The target was a type III toxin-antitoxin system toxin of the ToxN/AbiQ family.

Target sequence: MKLYNVEDNYVDFLKTFDSKVPDNKIEKRPFVGVVFTISGYNFFAPLSSPKLKHRRMSNAADFHKINGGSQGAINFNNMIPIPNSELILIDIDNITDEDYKNLLNSQLRFINSVQEILKKKAEKLYRLVGSDDRILSNNQIKIKQRCINFGLLQEKMQEFK

Starting antibody Fv, with heavy (HC) and light (LC) chains each numbered sequentially: VH: QITLKESGPTLVKPTQTLTLTCTFSGFSLNTADIDISWIRQPPGKALEWLASIDYLDWEEYNPSLKSRLTVTKDTSKNQVVLTMTNMDPVDTATYYCARADDDIFDYWGQGTLVTVSS VL: DIQMTQSPSSLSTSVGDRVTITCRASQDITNRLAWYQQKPGKAPKLLIYDASHLFSGVASRFSGSGSGTDFTFTISSLQPEDVATYFCQQGQDVLPTFGQGTKLEIK

Folding the sequences together gives this model.
Amino acid sequence: MKLYNVEDNYVDFLKTFDSKVPDNKIEKRPFVGVVFTISGYNFFAPLSSPKLKHRRMSNAADFHKINGGSQGAINFNNMIPIPNSELILIDIDNITDEDYKNLLNSQLRFINSVQEILKKKAEKLYRLVGSDDRILSNNQIKIKQRCINFGLLQEKMQEFK
Amino acid sequence: QITLKESGPTLVKPTQTLTLTCTFSGFSLNTADIDISWIRQPPGKALEWLASIDYLDWEEYNPSLKSRLTVTKDTSKNQVVLTMTNMDPVDTATYYCARADDDIFDYWGQGTLVTVSS
Amino acid sequence: DIQMTQSPSSLSTSVGDRVTITCRASQDITNRLAWYQQKPGKAPKLLIYDASHLFSGVASRFSGSGSGTDFTFTISSLQPEDVATYFCQQGQDVLPTFGQGTKLEIK
């Protein structure tokens, strides 16, 4: 997998349809992908910067800590479909801020060491959100409720000029 | 437009339980890095952070007040609720709810003054 | 707990003057510091985050600098509408903490 920034115009477009779409931080938020592919749609999950609380939190169906939480987390609940034209590959080797460069390199090493676990998590979450509430547990309903409407955003991606 | 508004009683007697509701609009509490915090300000004194609940339902509490505080959210109603038990006159303050984005409080409610007296 | 100490506690100065307020953290907080403006009877407003980043819609006369434990907030040219209390907040620790504030008045 690789790390990307995303064009502001695309992220802002998606936010008009689902308010759970993350703030793009003026094209500075890293996304990891491709975490999941279905019917030609490639999904990417936003990263959170490291916070002290991450070390105390547990992984969940929609959330995965990076290096035990010391290096942030991956928010699968906010994963979005992104066309290749709207992706900006993060060229880590050319980052001048050495602390940021070292963080991204370490995050990417972790992500690639567990990438099959992450892809399975994304696939299971996509299916969970698409399931009828009547077959879901109470905990699964809570997770579904905090997730982006993936199917809706797939439709809206096709409408982006 | 992002807005938050506190509601609840303005007068509480000592030992009673305070319940405050934050009603918000213009954003989702299920978006990465977003949380809602409760912060109070006694008259003429510094702000004191009380509790938060985040987009993954993770709760944090001020350690000095933790035994008295509970925070919950209902995203279907765009509400976060604070409960504070065993109120005392020293708890008289303006209570704010605020949105945090990446631990920075970028939008605040107008605040509600809660007076604790007999 | 990370204690935040502001200096001065109050300041009276003239329109057009440069204003400087300092904030010291009891521990290293990297750049995880924010500055707020609070007018009487109003909620705080975010001005600066991550020590030096201007929040959206905030006038360019406001600025911040510093890292580690020592931070500075500056108003380059004081305007009448800047009469308020200003305070810092650290976001490094699990427990966010606030400075006691600096009351700014026009003489």

Every structure and outcome here was predicted, and none was measured.

The first variant carried HC L56N in CDR-H2, and its predicted binding was weaker than that of the incumbent, the starting design. Leucine had rested against target M57, F63 and R146, with a backbone hydrogen bond to R146. Asparagine still touched M57 and F63 and bonded to target N77, but lost R146. The new bond apparently did not make up for removing a hydrophobic side chain from a largely nonpolar patch.

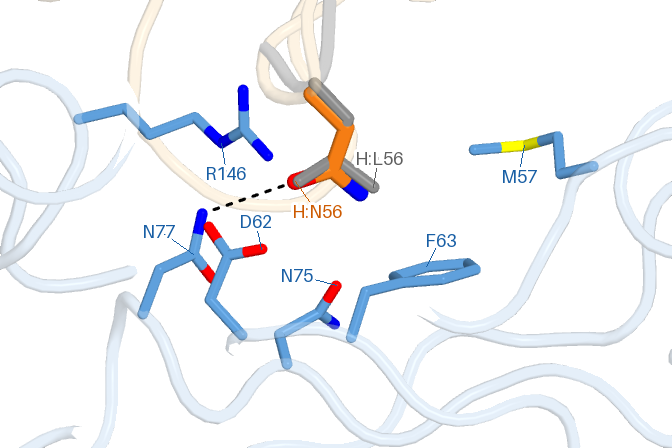
HC L56N near target M57, F63, N77 and R146, with the old side chain gray, the new one orange and target residues blue. Only one of the repeated predictions is pictured each time, with dashes for its possible hydrogen bonds; only those that persist from model to model count as bonds in the text.

Pairing HC D57H in CDR-H2 with LC V94Y in CDR-L3 was predicted to diminish binding greatly. The aspartate had formed a salt bridge with target R146, and the valine had leaned on target L52. The variant could not be placed reliably, so its contacts were unknown. Loss of the acid was a plausible cause, but the two swaps were not separated.

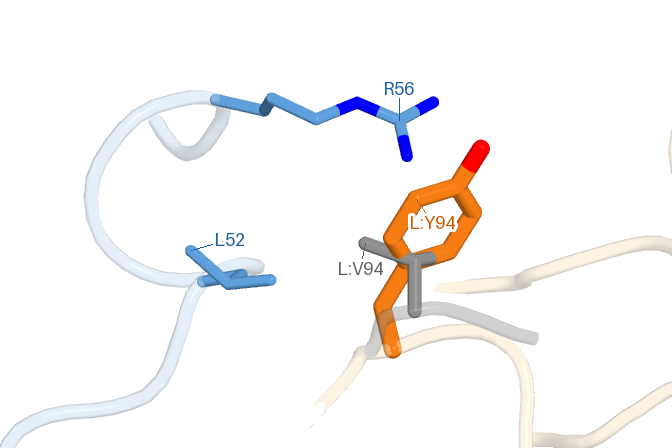
LC V94Y beside target L52 and R56.

HC W58V, in CDR-H2, came out far behind in the prediction. The broad tryptophan ring had lain against target K53, R56 and M57, whose long side chains offer plenty of nonpolar surface. No trustworthy binding arrangement emerged with valine, which was probably too short to span them.

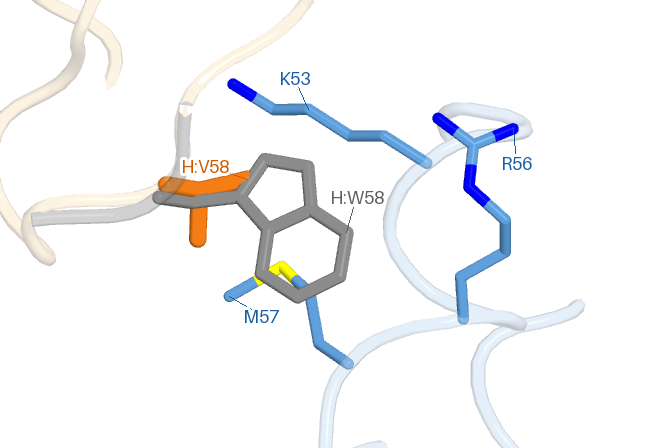
HC W58V with target K53, R56 and M57.

A variant combining HC D57Y with HC D101K in CDR-H3 scored far below the incumbent. The swaps removed the acids that had paired with target R146 and K25, respectively, and the modelled complex was uncertain. HC D101 had also sat near a like charge, target D23, but any relief from that repulsion was not enough. Making the binder more positive likely suited this basic site poorly, though neither swap could be blamed alone.

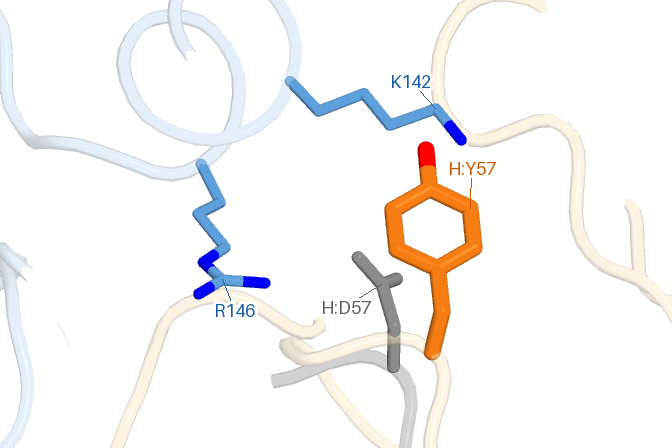
HC D57Y near target K142 and R146, with the variant laid onto the earlier design's pose.

For HC D54S in CDR-H2 together with LC D93K in CDR-L3, the predicted effect was negative. HC D54 had made a salt bridge with target K53, which serine only grazed, while the new LC lysine made fuller contact with target L52. HC D35 took over the pairing with K53, but hydrogen bonds from HC N30 to target Q145 and from HC L56 to target R146 disappeared. The substitute bridge may have come at the price of a poorer fit nearby.

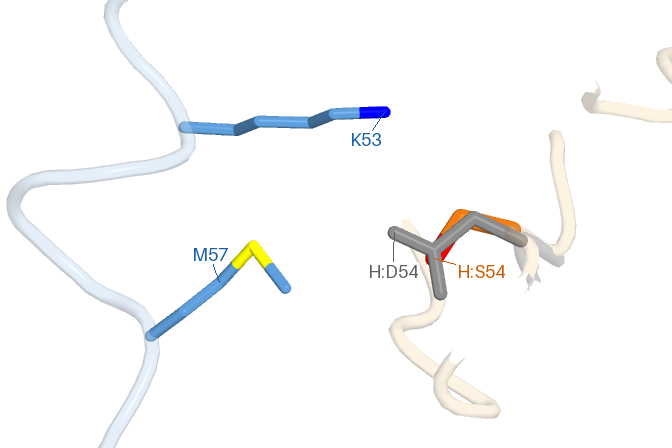
HC D54S beside target K53 and M57.

HC W58Y was predicted to boost binding, and this variant became the incumbent. Tyrosine preserved the contacts with target K53 and M57 and made a hydrogen bond to target R56, which tryptophan had simply lain against. A ring with a polar tip seemed well matched to this mix of nonpolar and charged groups.

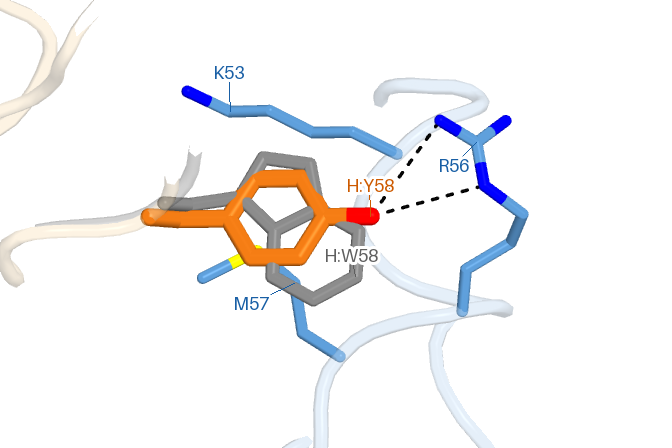
HC W58Y among target K53, R56 and M57.

With HC A32V in CDR-H1 and LC V94Y added, the next variant came out ahead in the prediction, and both swaps were kept. HC V32 retained alanine's contact with target N75 and its backbone hydrogen bond to target N78, while also reaching target P22 and P46. LC Y94 only brushed target L52 and R56, where valine had sat more snugly. Better filling of the space around HC position 32 was the likelier explanation, although no variant isolated it.

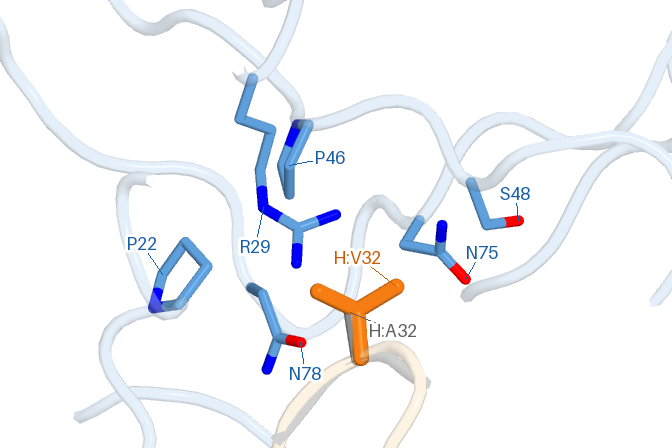
HC A32V surrounded by target P22, P46, N75 and N78.

HC N30P, in CDR-H1, left predicted binding essentially unchanged and was not adopted. Like asparagine, proline touched target K20 and R146 and bonded through its backbone to target N78. Elsewhere, HC S28 gained a hydrogen bond to target S19 while HC D57 lost a salt bridge to target K142, shifts that may have offset each other.

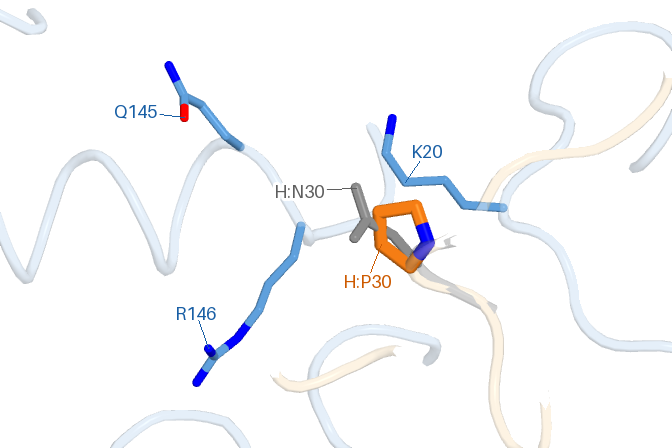
HC N30P near target K20, Q145 and R146.

Predicted binding was weaker with HC Y58T. Threonine held on to target M57 but gave up both the contact with target K53 and the hydrogen bond to target R56. Together with the valine result, this suggested that the position needed the reach of an aromatic ring, and that a hydroxyl alone was insufficient.

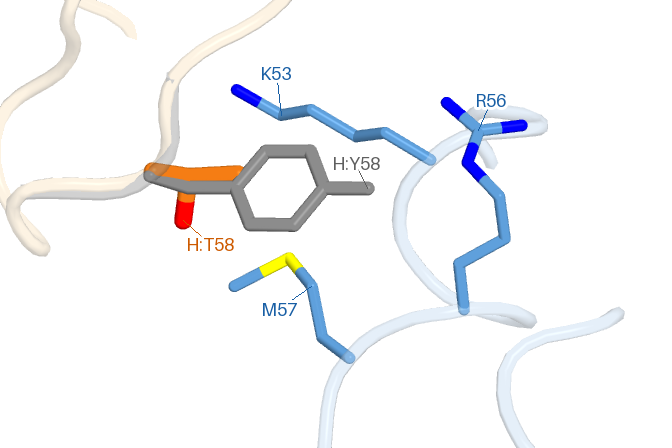
HC Y58T with target K53, R56 and M57.

The CDR-H2 swap HC E60Y had a strongly negative predicted effect. Glutamate's salt bridge with target R56 gave way to a ring lying against target K53 and R56. Neighbouring HC Y58 lost its contact with K53 and bonded to the backbone of target S58, while HC V32 parted from target P46. Here, added surface contact appeared to be a poor replacement for a complementary charge.

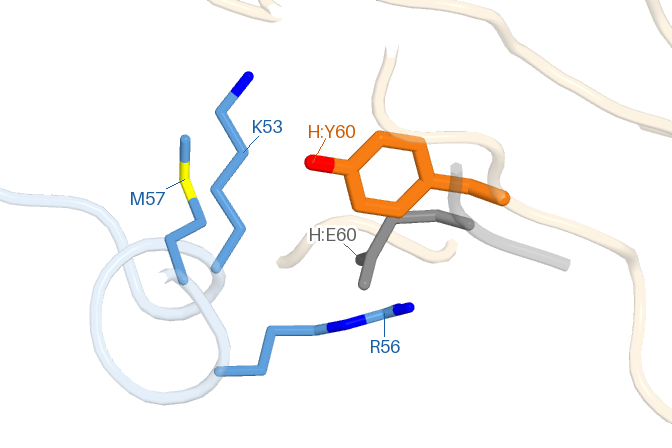
HC E60Y beside target K53, R56 and M57.

HC Y55D, also in CDR-H2, scored below the incumbent. Tyrosine had both pressed against target N75 and hydrogen-bonded to it. Aspartate bonded to target N75 and N77 but lacked the ring's packing, and HC T31 lost its packing against target K20. An acid is costly to pull out of water, and neutral partners may not have repaid that cost.

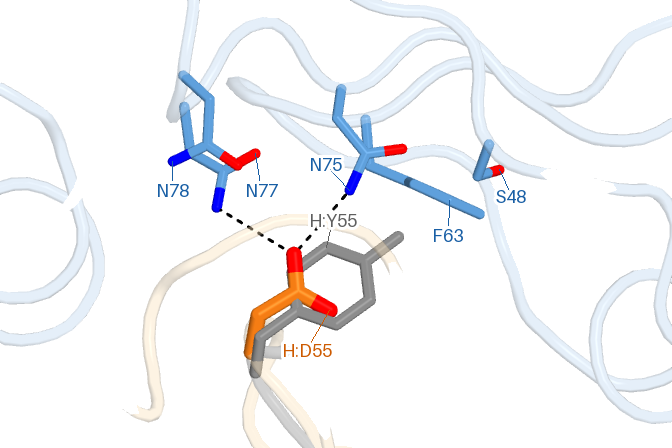
HC Y55D near target S48, F63, N75 and N77.

Swapping in HC D103Q in CDR-H3 gave stronger predicted binding and a new incumbent. Aspartate had touched target K51 without forming a salt bridge, whereas glutamine made no lasting contact with the target. K51 now paired with HC D101 and lay against HC D102, and LC Y94 settled onto target L52. Against that, HC T31 lost a hydrogen bond to target K20, and HC D57 lost its bridge to target K142. The benefit was presumably indirect, perhaps because thinning a run of three aspartates let the loop sit more favorably.

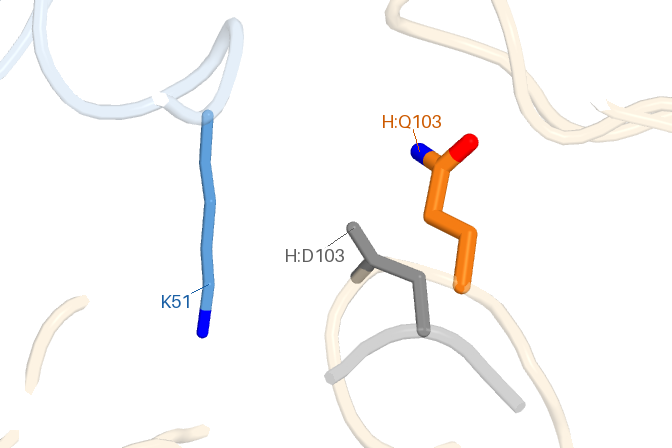
HC D103Q and target K51.

A variant with HC D35E in CDR-H1 scored about level with the incumbent, which stayed in place. The longer glutamate reached target K53 to form a salt bridge, where aspartate had lacked a stable partner. Because HC D54 already paired with that lysine, a second acid may have had little to add.

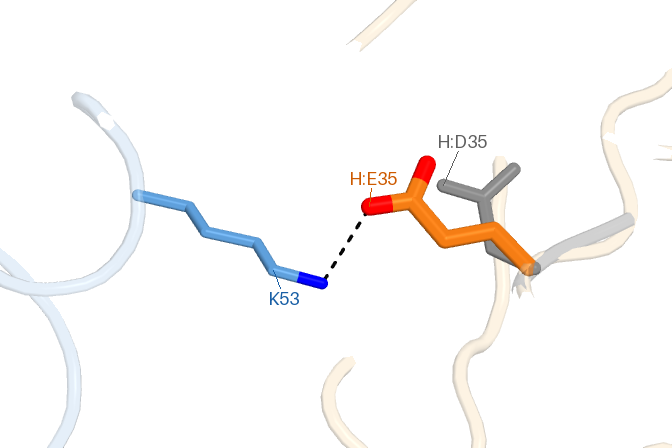
HC D35E and target K53.

Together, HC N30P and HC L56N came out far behind in the prediction. Proline again preserved the contacts at its own position. HC N56 bonded to target N77 and kept the backbone bond to target R146, but all of leucine's packing against target M57, F63 and R146 was gone. That loss echoed the first variant, though proline could also have contributed.

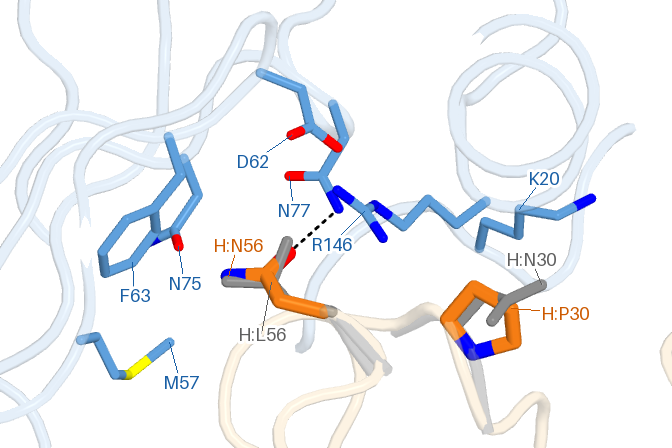
HC L56N and HC N30P with target K20, M57, F63, N77 and R146.

Tried alone on the current incumbent, HC N30P was predicted to diminish binding. Its own contacts were unchanged and did not explain the result. Farther away, HC D101 lost its salt bridge with target K51 and approached the like-charged target D23, while HC D102 picked up K51. Since the same swap had been neutral before HC D103Q, its effect seemed to depend on the surrounding sequence.

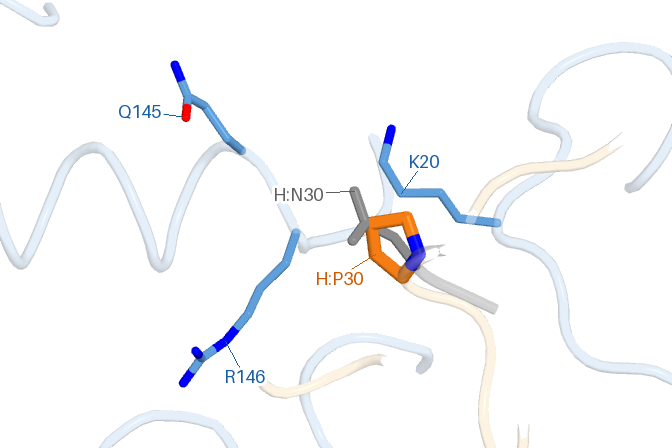
HC N30P beside target K20, Q145 and R146.

The best design carried HC A32V, HC W58Y, HC D103Q and LC V94Y. Its predicted binding was far stronger than that of the starting design, and its interface was modelled with confidence.

Final sequence: VH: QITLKESGPTLVKPTQTLTLTCTFSGFSLNTVDIDISWIRQPPGKALEWLASIDYLDYEEYNPSLKSRLTVTKDTSKNQVVLTMTNMDPVDTATYYCARADDQIFDYWGQGTLVTVSS VL: DIQMTQSPSSLSTSVGDRVTITCRASQDITNRLAWYQQKPGKAPKLLIYDASHLFSGVASRFSGSGSGTDFTFTISSLQPEDVATYFCQQGQDYLPTFGQGTKLEIK

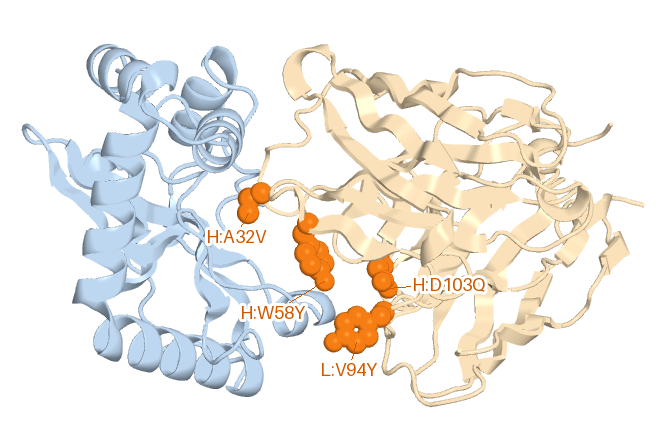
The whole final complex, with the target pale blue, the binder pale orange and side chains that differ from the start as orange spheres.

Overall, the predictions favored a heavy chain that met this basic surface with well-placed acids: HC D33 for target K25, R29 and K51, HC D54 for target K53, HC D57 for target R146, HC E60 for target R56, and HC D101 for target K25 and K51. Of these, only HC E60 was tested alone, and HC D33 was never varied.

Between the charges, the predictions favored hydrophobic leucine at HC 56 against target M57 and F63, and tyrosines at HC 55, against target N75, and HC 58, against target K53 and M57. Valine at HC 32, filling space beside target P22, was favored jointly with tyrosine at LC 94, the light chain's only foothold. HC S28, N30 and T31 lined the target loop from S19 to P22, and neutral glutamine was preferred to aspartate at HC 103.

The predictions argued against removing paired acids, shrinking the aromatic side chains to small residues, making HC 56 polar, or putting proline at HC 30 in the final background. An extra hydrogen bond or salt bridge was not enough by itself to improve predicted binding, especially when packing was lost in exchange.